Redesigning a minibinder for a PfkB family carbohydrate kinase

The surface this binder covers is a long one: an exposed strand edge, the hydrophobic faces of nearby helices and strands, and a pocket lined with aliphatic and aromatic side chains. It belongs to a PfkB family carbohydrate kinase from Marinoscillum luteum. The binder has 64 residues.

The target sequence: MENTKVLAFGEVLWDFIEGYKHFGGAPVNFAAHMVQCGREASIVTAVGTDKLGDQAVEEMIKLGVGQDFVQRNSHLTGRVMVFLEEGQPTYRIRNDVAYDYIEQSGINTAKLNEYGAFYFGTLAQRHPVSKAAMDFIMARGSFNTIFYDVNLRRDAYTKEVIESSFGYCTIAKMNDEEVRVLSSLLYEAEMS

The starting binder: MTEPEKILAKLPPRLRAGFELYQSSSGEFFLIRINPDGSVIVSKEELEELIRFLDSNSDDDIPF

Structure prediction before any mutation:
Amino acid sequence: MENTKVLAFGEVLWDFIEGYKHFGGAPVNFAAHMVQCGREASIVTAVGTDKLGDQAVEEMIKLGVGQDFVQRNSHLTGRVMVFLEEGQPTYRIRNDVAYDYIEQSGINTAKLNEYGAFYFGTLAQRHPVSKAAMDFIMARGSFNTIFYDVNLRRDAYTKEVIESSFGYCTIAKMNDEEVRVLSSLLYEAEMS
Amino acid sequence: MTEPEKILAKLPPRLRAGFELYQSSSGEFFLIRINPDGSVIVSKEELEELIRFLDSNSDDDIPF
Repeated sequence: MENTKVLAFGEVLWDFIEGYKHFGGAPVNFAAHMVQCGREASIVTAVGTDKLGDQAVEEMIKLGVGQDFVQRNSHLTGRVMVFLEEGQPTYRIRNDVAYDYIEQSGINTAKLNEYGAFYFGTLAQRHPVSKAAMDFIMARGSFNTIFYDVNLRRDAYTKEVIESSFGYCTIAKMNDEEVRVLSSLLYEAEMS
Repeated sequence: MTEPEKILAKLPPRLRAGFELYQSSSGEFFLIRINPDGSVIVSKEELEELIRFLDSNSDDDIPF
């Protein structure tokens, strides 16, 4: 663990909150945290060729997150609009953004084997392109630790993605609400 | 049953098979895969280190 390089996979995005934008995404936050703790960490992701994509790359570099697996594509950089209505946050996660289109063909498999720990979530697997890239990494990498952060967002998950993710992982993390969602969703299959 | 055991019992048997459940100080649940010989894939020390890293970053009020 101490010398293990960490590879995260998934969304890089901007949270728009009351007219201000904040750099985010659970995988990039995890990678940045690992760097702060003295590890080498990179992210497999995609940002757009737009200004937000340029700014996202700048933020990742400032955080010390490795860039070897950061792709650029013609889709808008990921974003979440956060609205406060009566003091309660409401989230709109934009569909068909850059992190939905992480291409497996852009992944350098020789560099992939430098990493011993892998972190992934559910959200970026919502689109078949990025799901296929994630499956490709699982088939080609040699990770001792595979950390699935369940992290369910709105309706951006399916039974198939969740089951696949549990099949890969050595560690899974969930909160109380996520356990309830998983119990309801997955028991339906057993009863049929 | 303890609270972690109650949570684990809500999951389907196929997910419960092969995992041990731990609860962090912040109340989140971790499932750790168990080797066929009954040992865990991740040591308790490694898990506690990971939990501390996650907890130290949990104070940000950014939704994503």

The binder's second strand pairs with the target's backbone at T170, A172 and M174. Its first helix and the following loop lie near target V179 and L186, its second helix crosses target F30, H33 and F147, and its tail reaches toward target Y91 and R153.

Every structure and binding outcome here comes from computation, and none from measurement. Each variant is built on the best design so far, the incumbent, and compared with it. Changes always refer to binder residues.

1. Would R16->T and P63->V together make the binder better? Probably not; predicted binding looks about the same. R16, in the loop after the first helix, only grazes target Y187, and threonine finds no steady partner. In the tail, P63 rests against target D15, I17 and Y91 and makes a backbone hydrogen bond to R153, while valine just brushes V80 and Y91. Binder L11 and L15 pick up contacts with target L182 and E163, which may offset that loss. The starting design remains the incumbent.

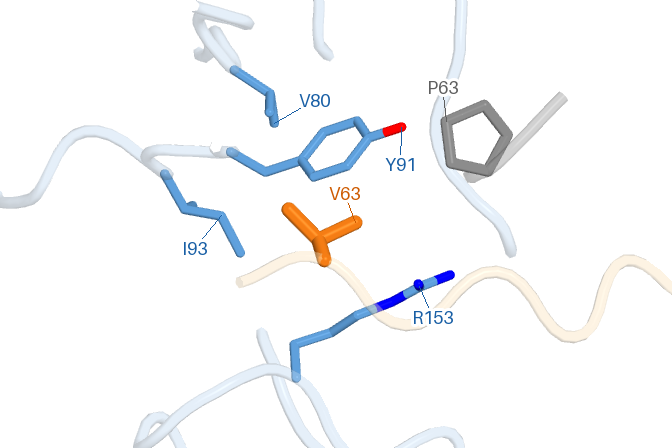
P63->V near target V80, Y91, I93 and R153, with the old binder overlaid on the new pose, the old side chain in gray, the new one in orange and target residues in blue. These views use one predicted model apiece and draw its polar contacts as dashes; the text goes by what most predictions agree on, which may be fewer bonds.

2. Next come I32->V and E46->L. What happens to binding? It is predicted to increase. On the second strand, valine keeps isoleucine's contact with target I171. On the second helix, E46 hardly reaches target M1, whereas leucine settles against R39 and T145. Both have nonpolar portions that a leucine can cover, a plausible source of the gain, though this variant cannot separate the two changes. Binder S43 also gains a hydrogen bond to target E2, while binder F53 loses touch with M34 and C37. Both changes are carried forward.

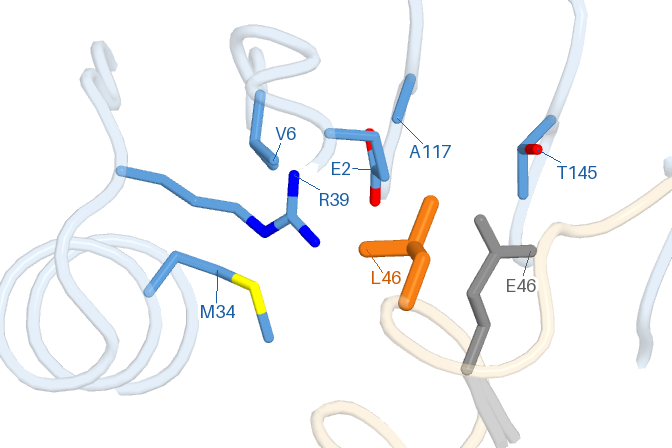
E46->L near target E2, M34, R39 and T145, with the old binder overlaid on the new pose.

3. Say we put R14->H into the binder. Gain, loss, or no real change? No real change is predicted. This loop arginine forms a salt bridge with target E163 and a hydrogen bond to the backbone of L186, but also sits near the positive K159. Histidine instead hydrogen bonds to E163 and E190. Giving up an attraction along with a repulsion may leave things even. The incumbent stays.

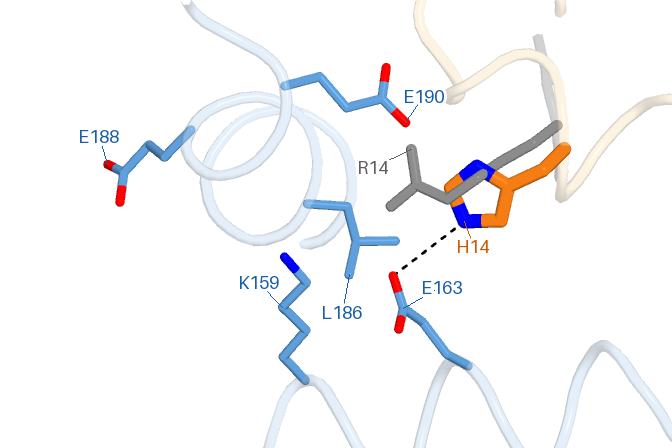
R14->H with target K159, E163, L186 and E190.

4. Would L11->F improve the binder? Probably not; modelled binding is essentially unchanged. Just past the first helix, leucine lies on target V179 and L182. Phenylalanine keeps L182 and otherwise leans on M174 and S183. The patch seems to accept either hydrophobic side chain without rewarding the larger one, and leucine is retained.

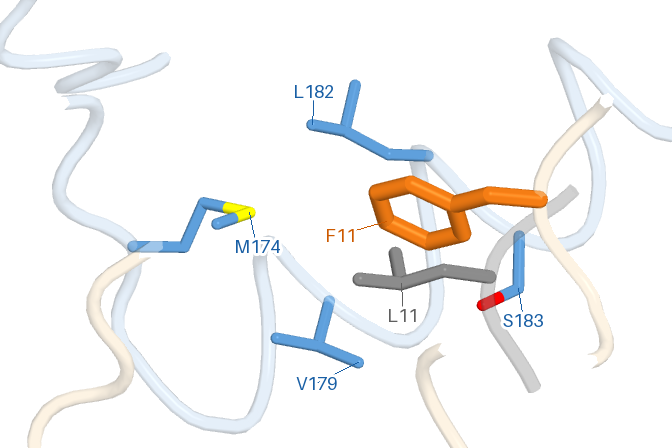
L11->F with target M174, V179, L182 and S183.

5. What does R52->I do to binding? In the prediction, it stays put. R52, on the second helix, skims target H33 and C37, and isoleucine makes firmer contact with H33. That added packing is apparently too peripheral to matter, so the change is dropped.

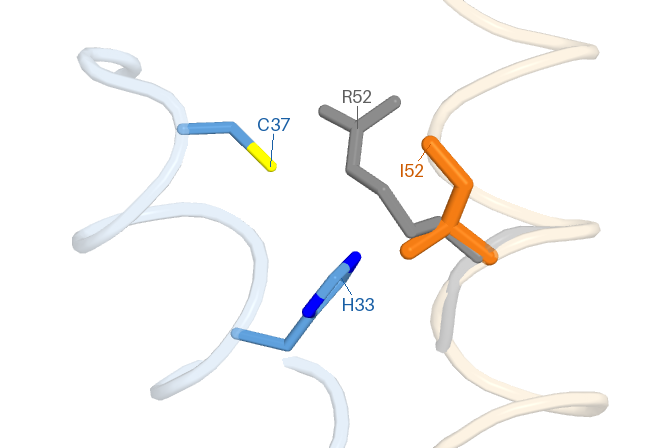
R52->I with target H33 and C37.

6. Suppose we make F29->M. Gain, loss, or neither? Neither, by the prediction. This second-strand residue pairs its backbone with target M174, and its ring lies against M174, N175 and D176. Methionine preserves the pairing and trades side-chain contact with M174 for V179. A flexible hydrophobic chain seems to serve as well as the ring. The incumbent keeps F29.

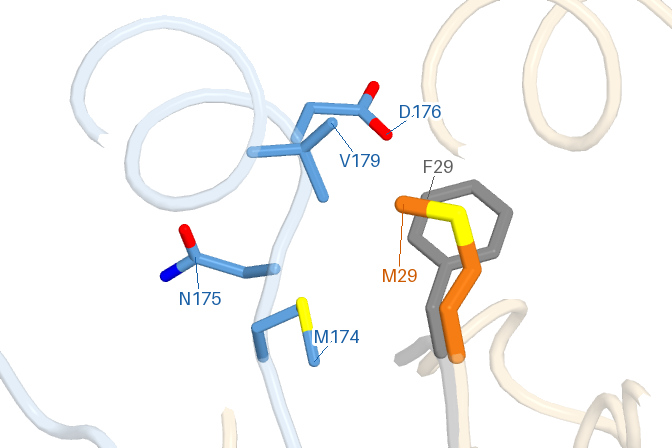
F29->M with target M174, N175, D176 and V179.

7. Would F30->L make the binder better? Probably, yes; predicted binding improves. Binder F30, also on the second strand, touches target F147 and K173, and leucine keeps only K173. Far away, binder P63 regains its contacts with target Y91 and R153, but that also happens with R14->H, to no benefit. The contacts do not explain this gain well; perhaps the smaller side chain eases crowding. The variant becomes the incumbent.

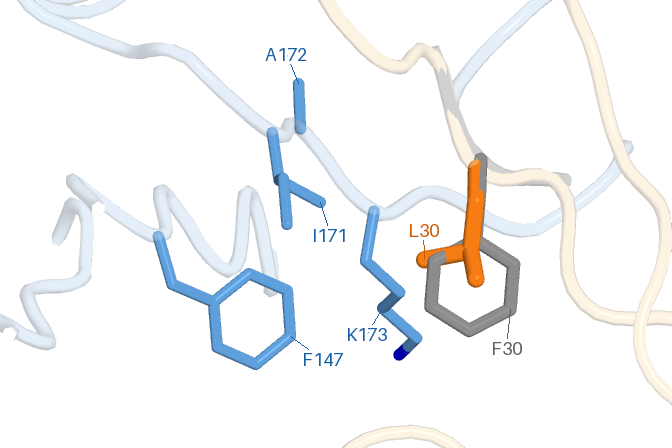
F30->L with target F147, I171, A172 and K173.

8. Now take L54->A. What happens to binding? Computed binding increases. Leucine and alanine both touch target K173 from the second helix, so the difference appears to lie next door: binder F53 now reaches target Y119 and F147. Trimming the leucine may give that ring room to settle among the target's aromatics. Binder P12 also gains contact with target E190, while binder L30 and V42 lose K173 and T145. A54 is carried forward.

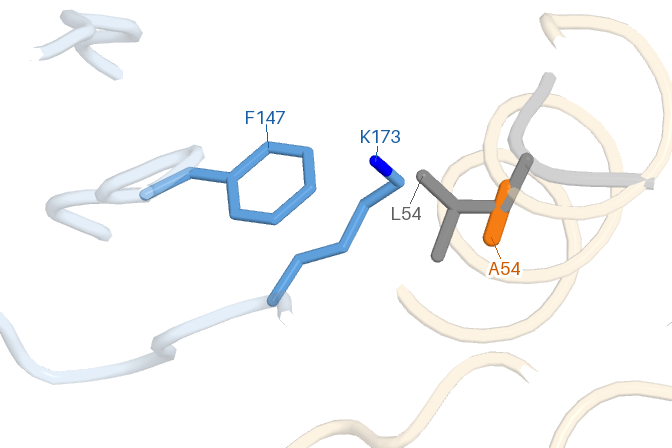
L54->A with target F147 and K173.

9. Say we introduce F53->V. Gain, loss, or no real change? A predicted loss. From the second helix, F53 spans target F30, H33, Y119 and F147. Valine keeps F30 and H33 and adds M34, but no longer reaches Y119 or F147. A short, branched side chain probably cannot fill this aromatic hollow as a ring does. F53 stays.

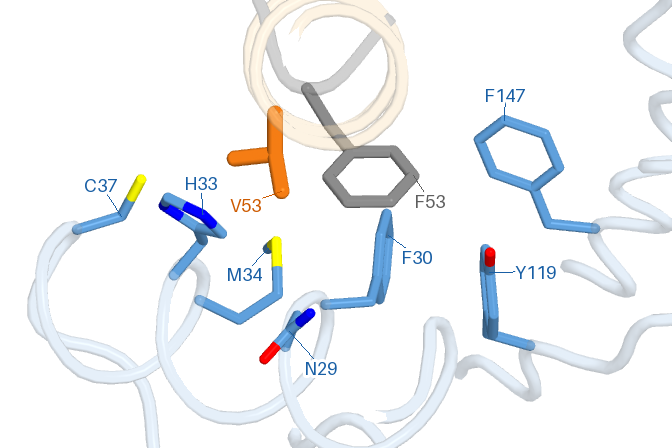
F53->V with target F30, H33, M34, Y119 and F147.

10. Would E28->Y with L46->Q help? Probably not; predicted binding looks far worse. On the second strand, E28 forms a salt bridge with target K173, though it also lies near the negative E178. Tyrosine still rests on K173 and N175 but cannot supply the charge. On the second helix, glutamine gives up leucine's packing against target R39 and only grazes T145. Either change could be costly, and this variant cannot divide the blame. Neither is kept.

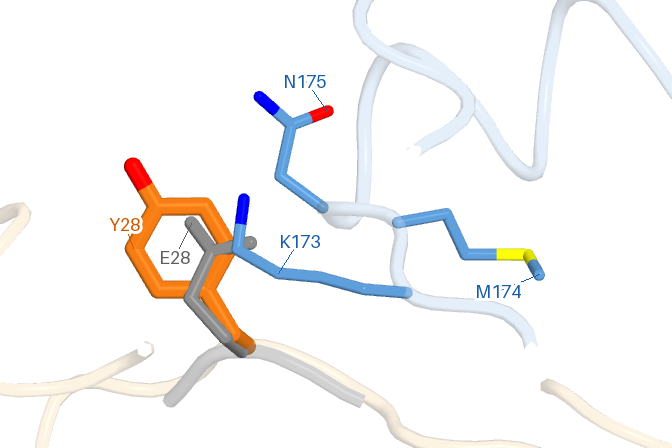
E28->Y with target K173, M174 and N175.

11. What happens to binding with F29->Y? It is expected to hold steady. Tyrosine keeps the backbone pairing with target M174 and the packing on M174, N175, D176 and V179, and adds a hydrogen bond to D176. Such a bond may do little more than replace one with water. With phenylalanine, methionine and tyrosine all comparable at this strand position, the incumbent stands.

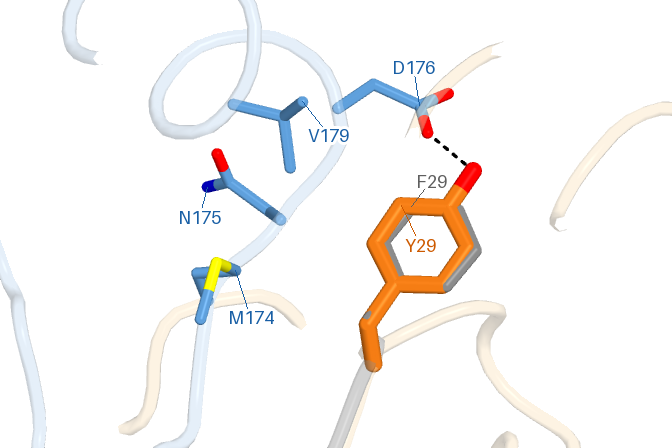
F29->Y with target M174, N175, D176 and V179.

12. Suppose L46->E restores the starting residue. Gain, loss, or neither? The prediction is a loss. Glutamate leaves target R39 and T145 for M1 and forms no salt bridge with the arginine. Because this second-helix change comes alone, it shows that leucine is favored over glutamate here, probably for its nonpolar packing. That fits both earlier variants at this position, though it does not settle what I32->V or E28->Y contributes. L46 stays.

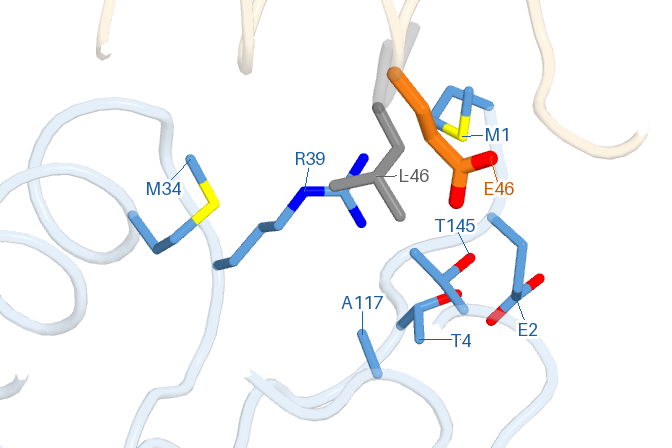
L46->E with target M1, E2, R39 and T145.

13. Would E45->L make the binder better? Probably not; it looks unchanged in the prediction. E45, on the second helix, sits near the like charge of target E2. Leucine removes that pairing but only brushes M1 and R39, and binder E49 loses its packing on R39. Unlike its neighbor at 46, this leucine seems to have little surface to cover. It is not adopted.

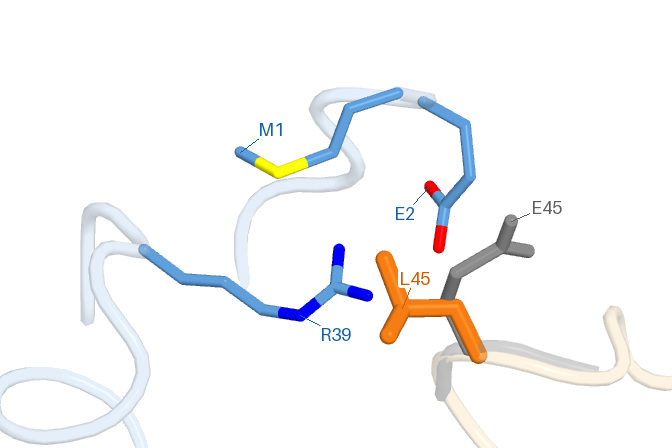
E45->L with target M1, E2 and R39.

14. Next is N57->H. What happens to binding? Modelled binding stays level. In the loop after the second helix, asparagine lightly touches target K173, while histidine makes a hydrogen bond to it involving the backbone. Binder D61 and I62 also gain contacts with target R153 and V82. Why these additions bring no benefit is unclear. The incumbent is unchanged.

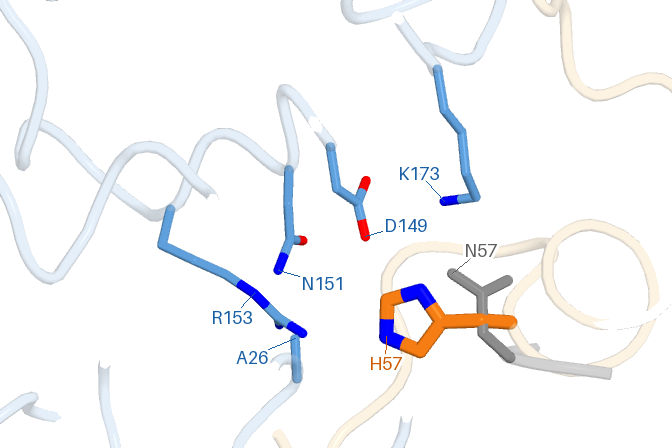
N57->H with target D149, N151, R153 and K173.

15. Say we combine R14->H with I62->L. Gain, loss, or no real change? No real change is expected. In this incumbent, the loop residue R14 forms salt bridges with target E163 and E190, whereas histidine scarcely touches E163. In the tail, I62 grazes target D15 and leucine has no lasting contact. As with R14->H alone, the arginine looks dispensable, perhaps because water competes well for these charges. Neither change is taken up.

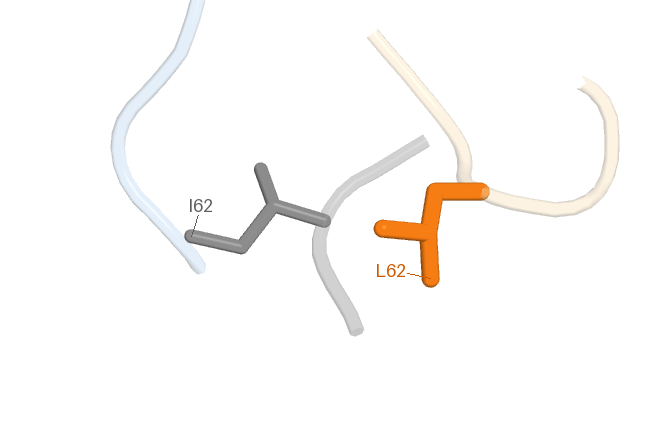
I62->L, with the old binder overlaid on the new pose and no target residue near enough to draw.

16. Would E49->D improve the binder? Probably not; predicted binding is much the same. On the second helix, both acids form a salt bridge with target R39, make a backbone hydrogen bond to H33 and lie against M34 and C37. The shorter aspartate loses only the packing on R39, so side-chain length seems to matter little. E49 stays.

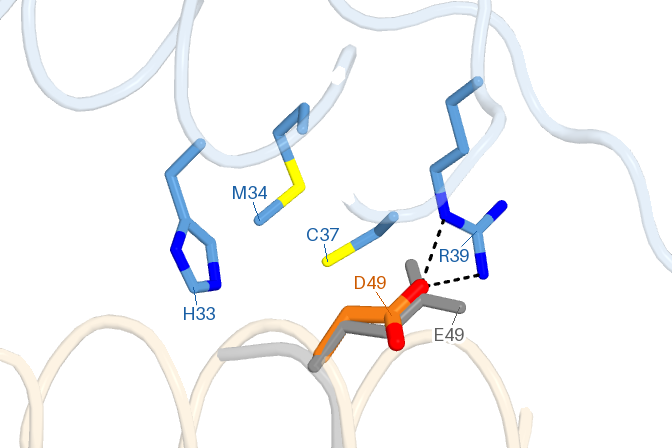
E49->D with target H33, M34, C37 and R39.

The best design overall is the eighth variant, carrying F30->L, I32->V, E46->L and L54->A. It is predicted to bind far better than the start, with a confidently modelled interface.

Its sequence: MTEPEKILAKLPPRLRAGFELYQSSSGEFLLVRINPDGSVIVSKELLEELIRFADSNSDDDIPF

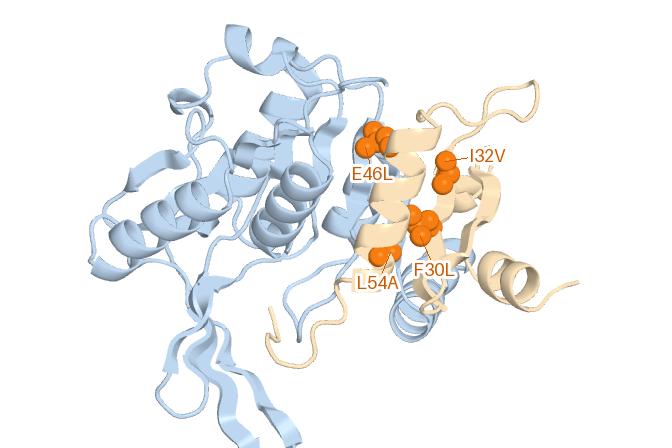
The final complex, with the target in pale blue, the binder in pale orange and the side chains that differ from the start as orange spheres.

So what does this target want? The predictions favor a strand paired with its exposed edge, through the backbones of binder F29, L31 and R33, with hydrophobic packing on either side. Binder I7, L11 and L15 cover the patch around target V179, L182 and F166, and binder F64 occupies the pocket of L13, V80, Y91 and I93. Of these binder positions only 11 and 29 are varied, and both tolerate other large, mostly nonpolar side chains.

The clearest predicted preferences lie on and beside the second helix: leucine at 46 against target R39 and T145, an aromatic ring at 53 reaching Y119 and F147, and smaller residues at 30 and 54, leucine and alanine. Acids at 28 and 49 complement target K173 and R39, though neither charge is tested alone. The predictions argue against glutamate at 46, valine at 53, and tyrosine at 28 combined with glutamine at 46. They offer little reward for the substitutions tried at 14, 45, 52 and 57, or in the tail.